# Nanobody variants against an AtuA-like ferredoxin-fold domain-containing protein

The target is an AtuA-like ferredoxin-fold domain-containing protein.

Target sequence: MTAATVPTVILRLLAHARTGDKGRTLTVAVVARHAADYPTLRDHLTPAVVREHLKARVTGAVRRYEMPSTATLLFLCERDPTDTVTTSLHRDRHGKTLSGDLLDLPVPLTQTDRNQHSEAP

Starting nanobody, numbered sequentially along its chain: EVQLVESGGGLVQPGGSLRLSCAASGFDFDEYAMSWVRQAPGKGLEWVATISGSGKRTDYVDSVKGRFTISRDNAKKSLYLQMNSLRAEDTAVYYCAKYNFAYARFTYRGQGTLVTVSS

A model of the two together, with the target as the first chain:
């Protein structure tokens, strides 16, 4: 199996992120460091991509909410209703937060045109 | 299981056009970025173009800008590369690639499709 090297940037260079919770739901807020990068993040950080990247720690559905005025994507990571494990998803056994894991995601470099800085809701 | 099957290559004269296709299966196609990469005889792999899952964002290596257009049809789970104004240096095997988080890179599968640009 051959892997191609294509232009990517690690999400940590484009965004800040933090983990929180809301009942059984674990949340990850991803905030673009620069507003001009928000459309790239919105287009690439889909629920399927995030769920696949976090699959070792997230067992249920992933939903995404867009907050463009603050350049933020909020991911709600549901726990499977049948999951009886009480282990916290905030940190793994190496101390790594869910947001820390997500920030390792490689993001493809793409753009609609040369002037992507003006996109807004 | 992810499968990617490339087609549409062939022999063309300089200045000609070809349209490459890639049939995708085994994943949520519309949620993933896709790329074309190529390997010329005796050379390493070169990235050619990337398109976002929605199709709204693209990027190209400088040598093909203005000549190649990447596109996708999410209903048909298909990726395309329209190649115009072909040059001898475009001769290569072309592969489509899905983003692979396990390797932190795009991965291609299958044997690709050969494009030969020659008089």
């Amino acid at each position: 199996m051959t892997a191609a090297t294509v232009p990517t940037v690690i999400l940590r260079l484009l965004a800040h992120a933090r983990t929180g919770d809301k009942g059984r739901t674990l949340t990850v807020a991803v905030v673009a460091r620069h507003a001009a990068d928000y459309p790239t993040l919105r287009d690439h950080l889909t629920p399927a991509v995030v769920r696949e990247h976090l699959k070792a720690r997230v067992t249920g559905a992933v939903r995404r909410y867009e907050m463009p005025s603050t350049a933020t994507l909020l991911f709600l990571c549901e726990r499977d209703p049948t999951d009886t494990v009480t282990t916290s998803l905030h940190r793994d056994r190496h101390g790594k937060t869910l947001s820390g894991d997500l920030l390792d995601l490689p993001v493809p470099l793409t753009q609609t045109d040369r002037n992507q800085h003006s996109e807004a809701p | 299981e992810v499968q990617l099957v490339e087609s549409g290559g062939g022999l063309v004269q300089p200045g000609g056009s070809l349209r490459l296709s890639c049939a995708a299966s085994g994943f949520d196609f519309d949620e993933y970025a896709m790329s074309w990469v190529r390997q010329a005889p005796g050379k390493g792999l070169e990235w050619v173009a990337t398109i976002s899952g929605s199709g709204k964002r693209t990027d190209y290596v400088d040598s093909v800008k203005g000549r190649f257009t990447i596109s996708r049809d999410n209903a048909k789970k298909s990726l395309y590369l329209q190649m115009n104004s072909l040059r001898a240096e475009d001769t290569a095997v072309y592969y489509c690639a899905k983003y692979n988080f396990a390797y932190a890179r795009f991965t291609y599968r299958g044997q690709g499709t050969l494009v030969t640009v020659s008089s």

All structures and all shifts in binding described here are computed predictions, and none has been checked by experiment.

1. The first step changes Ser54 to His in CDR2 of the binder, where the serine hydrogen-bonds to Asp43 on a target helix. By the model, the variant is far less likely to bind, so the starting sequence remains the working design. No reliable bound arrangement emerges. An imidazole ring may be too large to replace a small hydroxyl group against this carboxylate.

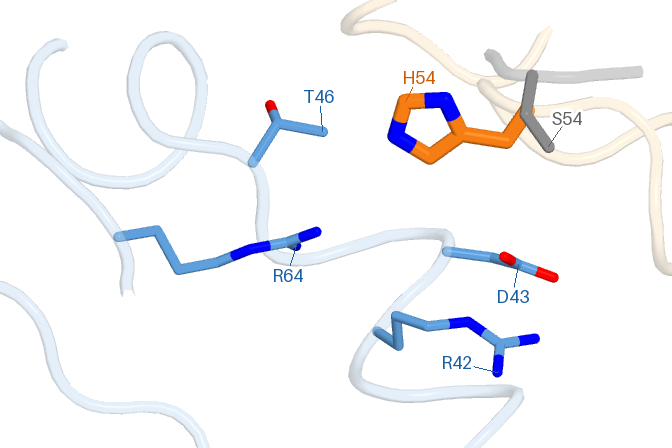
Ser54 to His near target Arg42, Asp43 and Thr46, with the old side chain in gray, the new one in orange and target residues in blue. These views use one predicted model apiece and draw its polar contacts as dashes; a bond that most other predictions lack is treated as absent in the text.

2. Two changes come together: Arg57 to Pro in CDR2 and Tyr108 to Gln in CDR3. The arginine lies against target Pro39, Thr40, Asp43 and Thr110, while the tyrosine has no consistent partner. Predicted binding becomes much less likely, and both changes are dropped. The model cannot place the variant with confidence. Proline removes a positive charge near Asp43 and restricts the backbone, but its effect cannot be separated from that of the glutamine.

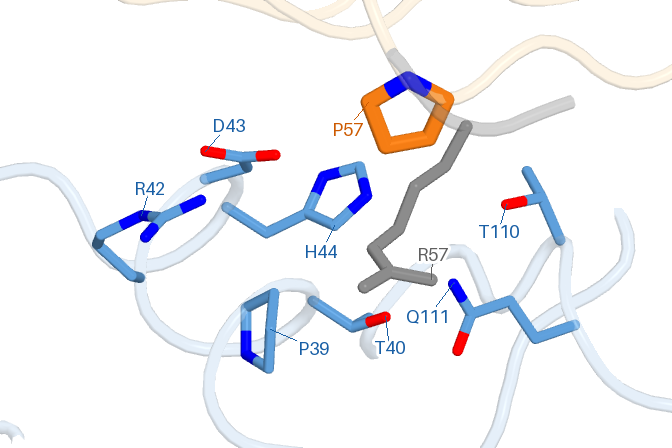
Arg57 to Pro, with target Pro39, Thr40, Asp43 and Thr110.

3. Thr58 to Leu replaces a CDR2 residue that makes no lasting contact with the target. The model finds binding about as likely as before, and the threonine stays. The leucine only grazes target Thr110, probably burying too little nonpolar surface to matter.

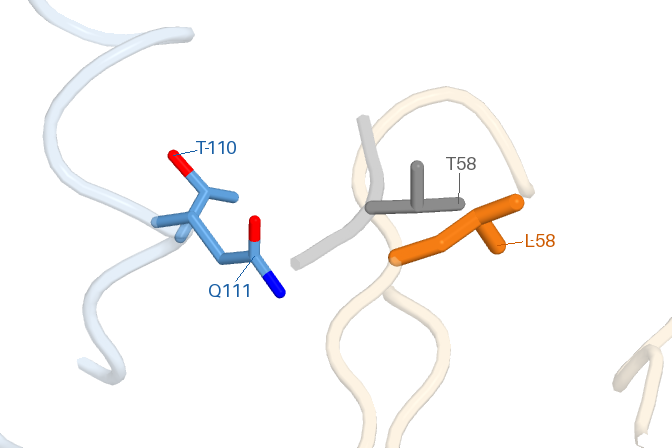
Thr58 to Leu, with target Thr110 and Gln111.

4. Ser54 to Thr adds a methyl group to the binder side chain that hydrogen-bonds to target Asp43. This variant is far less likely to bind in the model and is set aside. Its position on the target is uncertain. Since threonine still has a hydroxyl, this result and the one for histidine suggest that the site needs the small size of serine as well as its hydrogen bond.

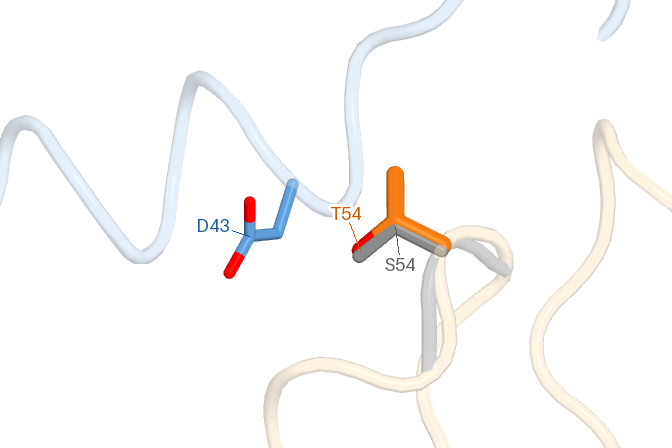
Ser54 to Thr, with target Asp43.

5. Lys56 to Tyr alters a CDR2 residue in only marginal contact with target Asp43. The computed likelihood of binding falls sharply, and the lysine is retained. There is no dependable complex to inspect, and so light a contact does not explain the loss. A flexible positive side chain may suit the acidic neighborhood better than a rigid ring.

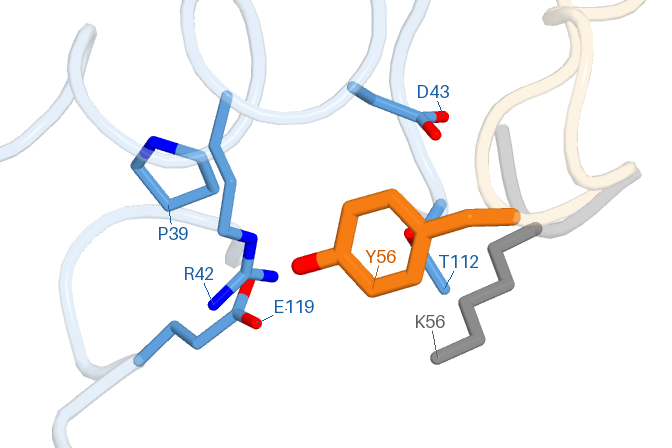
Lys56 to Tyr, overlaid on the earlier design's pose, with target Pro39, Arg42 and Asp43.

6. In CDR3, Phe106 to Val shortens a side chain that rests on target Val6. The variant is neither clearly more nor less likely to bind, by the model, and is not carried forward. The valine touches target Ala4 and Val6 and forms a main-chain hydrogen bond with Ala4. The target's N-terminal segment apparently accepts a nonpolar partner here without requiring an aromatic one.

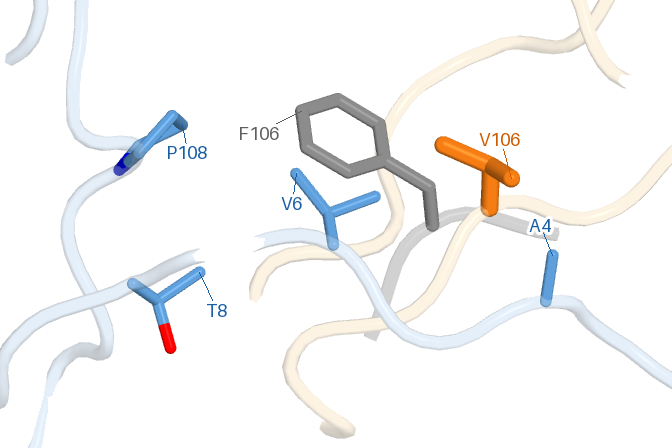
Phe106 to Val, with target Ala4, Val6, Thr8 and Pro108.

7. Tyr99 to Lys exchanges a CDR3 ring that contacts target Pro108 for a charged chain. The model rates binding as far less likely, leaving the working design as it was. It gives no trustworthy placement for the variant. A plausible cause is the cost of putting a charge against a largely nonpolar patch of the target.

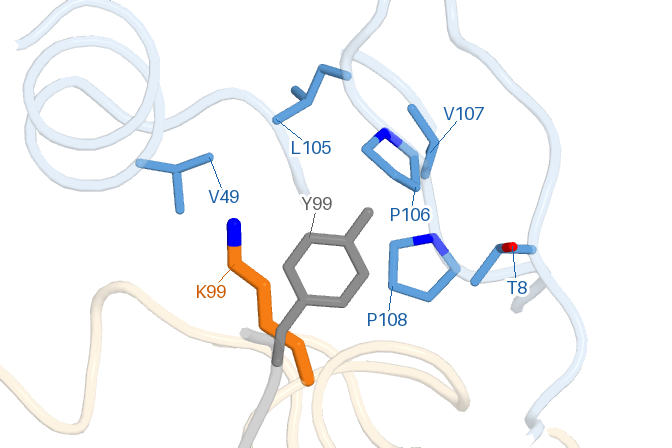
Lys replacing Tyr99, overlaid on the earlier design's pose, with target Leu105, Pro106, Val107 and Pro108.

8. This step combines Glu31 to Val and Ala33 to Tyr in CDR1. Glu31 sits against target Thr46 and Ala48, hydrogen-bonding to Thr46 and to the backbone of Ala48, while Ala33 just reaches target His44 and Pro108. The pair is much less likely to bind, according to the model, and is discarded. No well-defined complex results. Valine cannot make the glutamate's side-chain hydrogen bonds and tyrosine may crowd the interface, so either could be responsible.

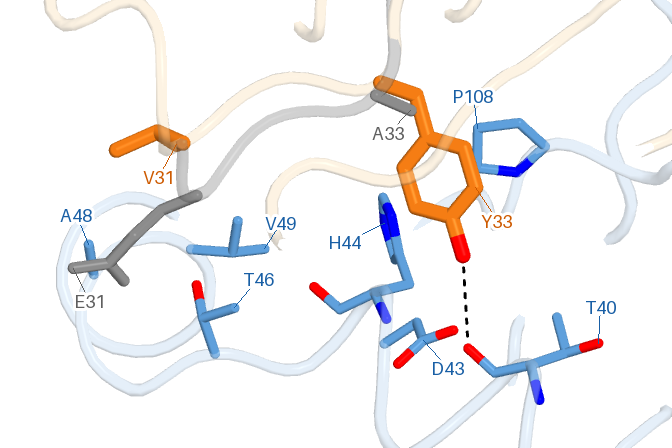
Glu31 to Val and Ala33 to Tyr, with target His44, Thr46, Ala48 and Pro108.

9. Ser52 to Lys lengthens a CDR2 residue that touches target Asp43 and hydrogen-bonds to it. Binding is predicted to be far less likely, so the serine stays. The variant's contacts cannot be assigned reliably. Although lysine complements aspartate in charge, it is probably too long for a space where a short hydroxyl side chain already reaches its partner.

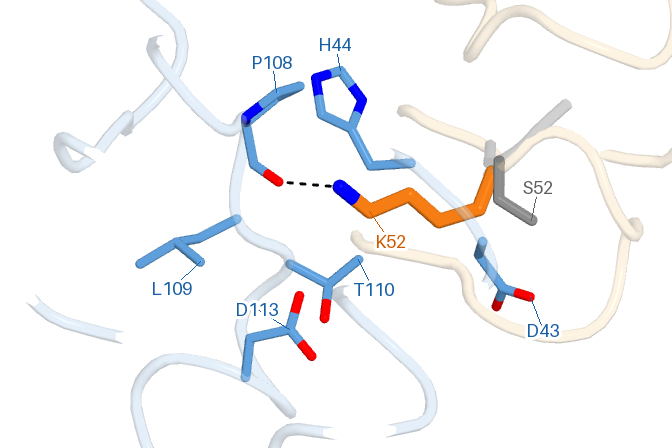
Ser52 to Lys, with target Asp43, His44, Pro108 and Leu109.

10. Phe106 to Met puts a flexible thioether chain in place of the CDR3 ring lying against target Val6. By the model, this variant is more likely to bind, and it becomes the working design. The methionine keeps the Val6 contact, and the binder shifts on the target. No new partner at this position explains the gain, but a chain longer than valine and more pliable than phenylalanine may let the surfaces settle together better.

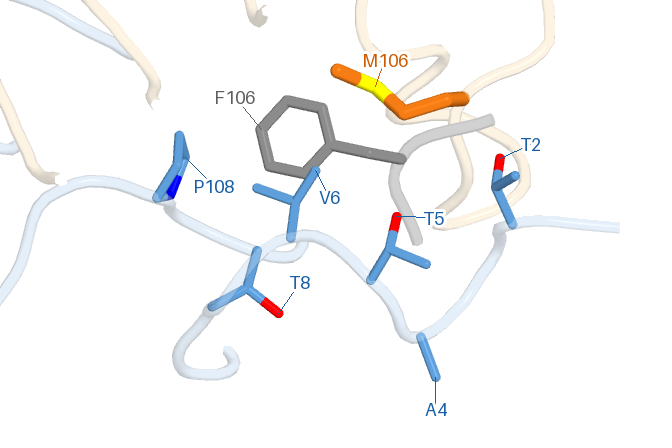
Phe106 to Met, with target Ala4, Thr5, Val6 and Thr8.

11. With Met106 in place, Glu31 to Met changes the CDR1 residue that hydrogen-bonds to target Thr46 and the Ala48 backbone. The modelled chance of binding drops steeply, and the glutamate is kept. The prediction settles on no clear arrangement. Methionine has similar reach but no carboxylate, which suggests that this site near the start of a target helix needs a good hydrogen-bond acceptor.

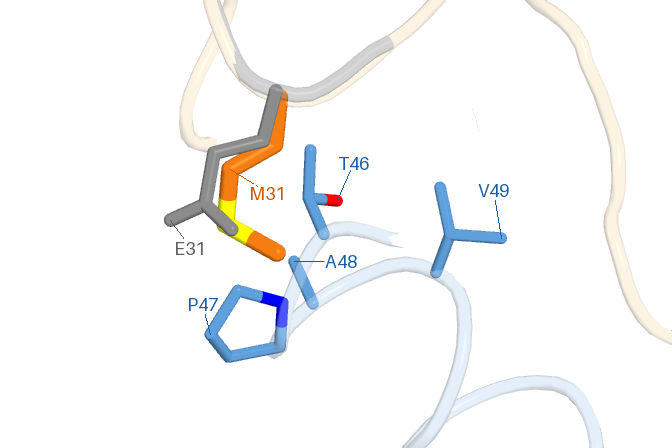
Glu31 to Met, overlaid on the earlier design's pose, with target Thr46, Pro47, Ala48 and Val49.

12. Gly55 to Leu adds a side chain at a CDR2 position with no regular target contact. The model makes this variant far less likely to bind, and it is rejected. The leucine also finds no partner, but the binder moves, bringing its Asp59 against target Thr110 and its Lys56 near the similarly charged target Arg42. Glycine may permit a loop turn that leucine disfavors, with charge repulsion adding to the cost.

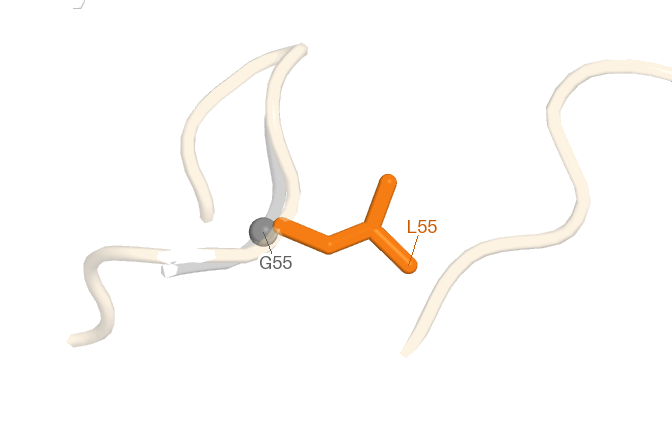
Gly55 to Leu, with no target residue near enough to be drawn.

13. Arg57 to Trp is paired with Met106 to Asn. In the working design, the arginine forms a salt bridge with target Asp43 and touches target Pro39, Thr40 and Leu109, while the methionine meets target Val6. Together the changes make predicted binding much less likely, and neither is adopted. The bound geometry is unresolved. Losing the charge pair, setting a polar amide beside Val6, or both could account for the result.

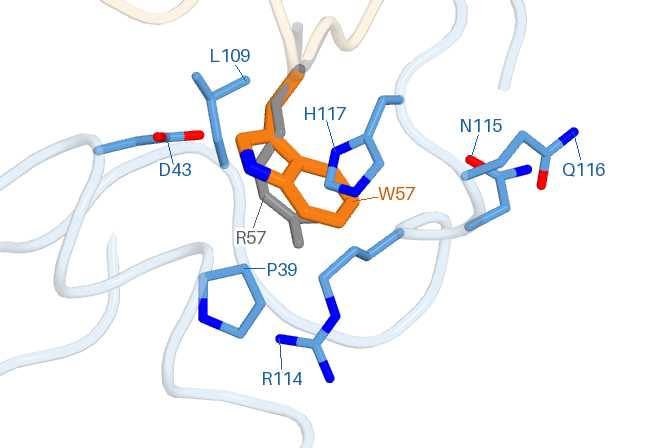
Arg57 to Trp, overlaid on the earlier design's pose, with target Pro39, Asp43 and Leu109.

14. Lys98 to Glu reverses the charge of a CDR3 residue that forms a salt bridge with target Glu52. The variant is less likely to bind, by the model, and the lysine remains. The new glutamate has no stable contact, and binder Tyr32 also loses its hold on Glu52 and its hydrogen bond to the target's Ala48 backbone. The salt bridge thus seems to help organize neighboring polar contacts.

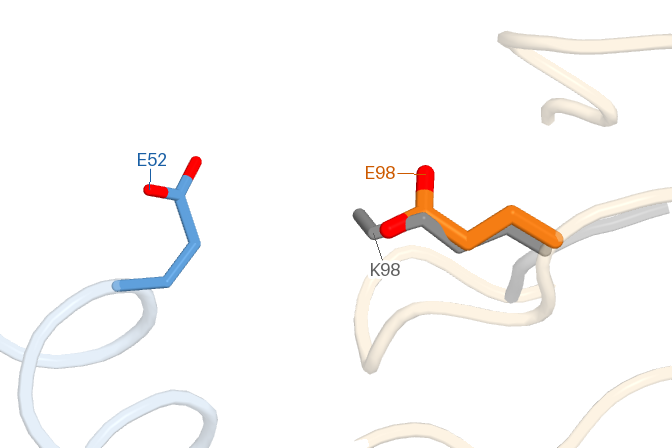
Lys98 to Glu, with target Glu52.

15. Tyr99 to Pro and Ala102 to Ser are made together in CDR3. The tyrosine now leans on target Pro106, and the alanine has no persistent contact. The model judges binding more likely, and both changes join Met106 in the working design. Each new residue only brushes target Glu52, but the binder repositions, and its Phe101 gains contacts with target Glu52 and His53 and a backbone hydrogen bond to Glu52. The benefit may come from reshaping the loop around Phe101, though neither change can be credited alone.

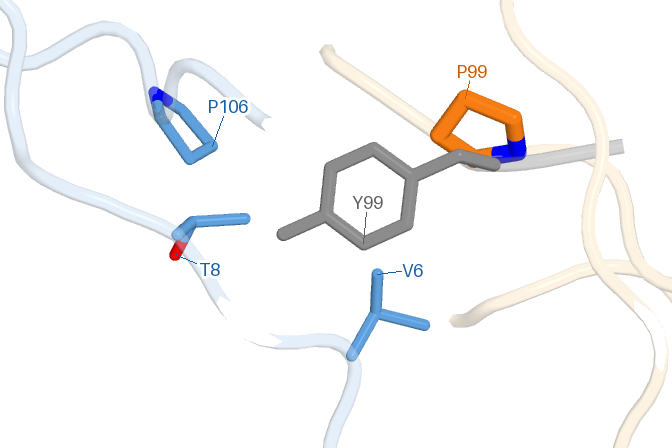
Tyr99 to Pro, with target Val6, Thr8 and Pro106.

16. Gly53 to Ala adds a methyl group to a CDR2 residue that does not consistently touch the target. The predicted likelihood of binding is essentially unchanged, and the glycine stays. The alanine makes slight contact with target Asp43, and binder Ser54 gains a backbone hydrogen bond to that residue while binder Arg57 loses its salt bridge to it. The gain and the loss may roughly cancel.

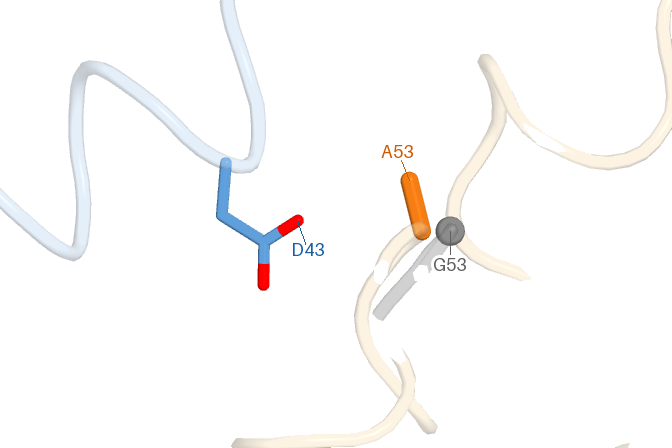
Gly53 to Ala, with target Asp43.

17. Arg57 to His, made alone, replaces the binder's salt-bridge partner for target Asp43. In the model the result is far less likely to bind, so the arginine is retained. No convincing complex is obtained. Histidine is shorter and mostly uncharged at neutral pH. Because step 16 gives up the salt bridge at little net cost, the arginine's reach may matter along with its charge.

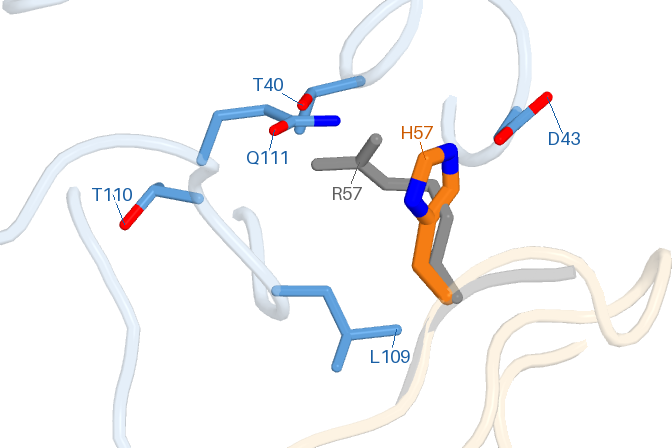
Arg57 to His, overlaid on the earlier design's pose, with target Thr40, Asp43, Leu109 and Thr110.

18. Thr50 to Ala trims a CDR2 side chain that sits against target Leu109. Binding becomes far less likely by the model, and the change is not kept. The variant cannot be positioned with any certainty. Alanine may leave a gap beside Leu109 or give less support to the base of CDR2.

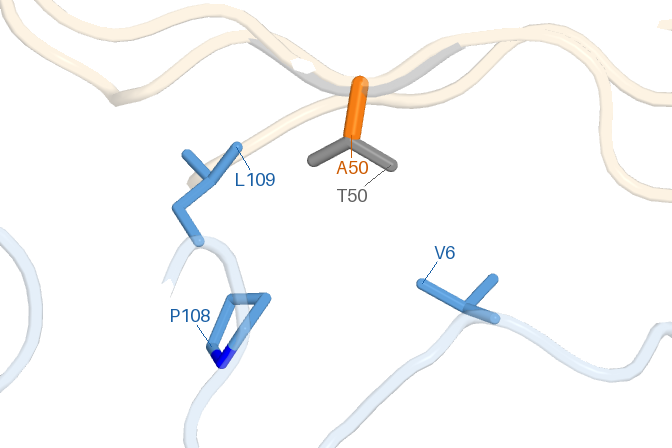
Thr50 to Ala, overlaid on the earlier design's pose, with target Val6, Pro108 and Leu109.

The best design overall is the one from step 15, which carries Tyr99 to Pro, Ala102 to Ser and Phe106 to Met. By the model, it is far more likely to bind than the starting nanobody, and its interface is predicted with confidence.

Final sequence: EVQLVESGGGLVQPGGSLRLSCAASGFDFDEYAMSWVRQAPGKGLEWVATISGSGKRTDYVDSVKGRFTISRDNAKKSLYLQMNSLRAEDTAVYYCAKPNFSYARMTYRGQGTLVTVSS

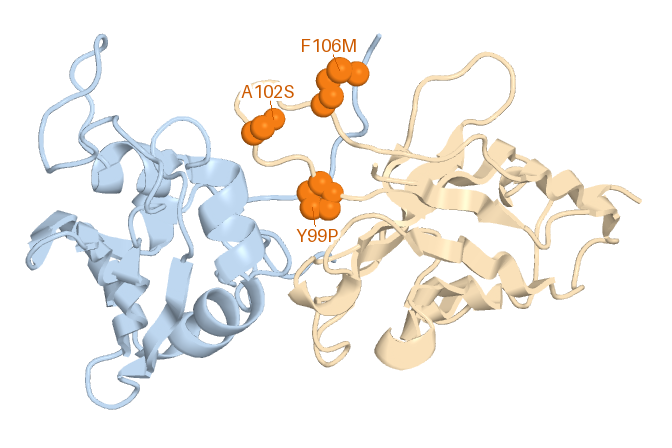
The whole final complex, with the target in pale blue, the binder in pale orange and the side chains that differ from the start as orange spheres.

Against the target's helical surface, the predictions favor closely matched polar groups. Binder Glu31 supplies a carboxylate for target Thr46 and the Ala48 backbone, while the positive Lys98 and the hydrogen-bonding Tyr32 of the binder engage target Glu52. Around target Asp43, the preferred CDR2 has small serines at 52 and 54, glycine at 55, and the long positive side chains of Lys56 and Arg57.

Elsewhere the predictions favor mainly nonpolar contacts. Binder Phe101 lies among target His44, Val49, Leu105 and Pro106 and makes backbone hydrogen bonds to target Glu52 and His53, in a loop that does best with Pro99 and Ser102 taken together. Binder Thr50 meets target Leu109. Framework residues Val37, Leu45 and Trp47 cover target Ala4, Val6 and Pro7, and methionine is the best of the side chains tried at binder position 106.

The changes to avoid, by the model, are added bulk at binder positions 52, 54 and 55, loss of the charged side chains at 31, 56 and 57, charge reversal at 98, lysine at 99 and shortening of Thr50.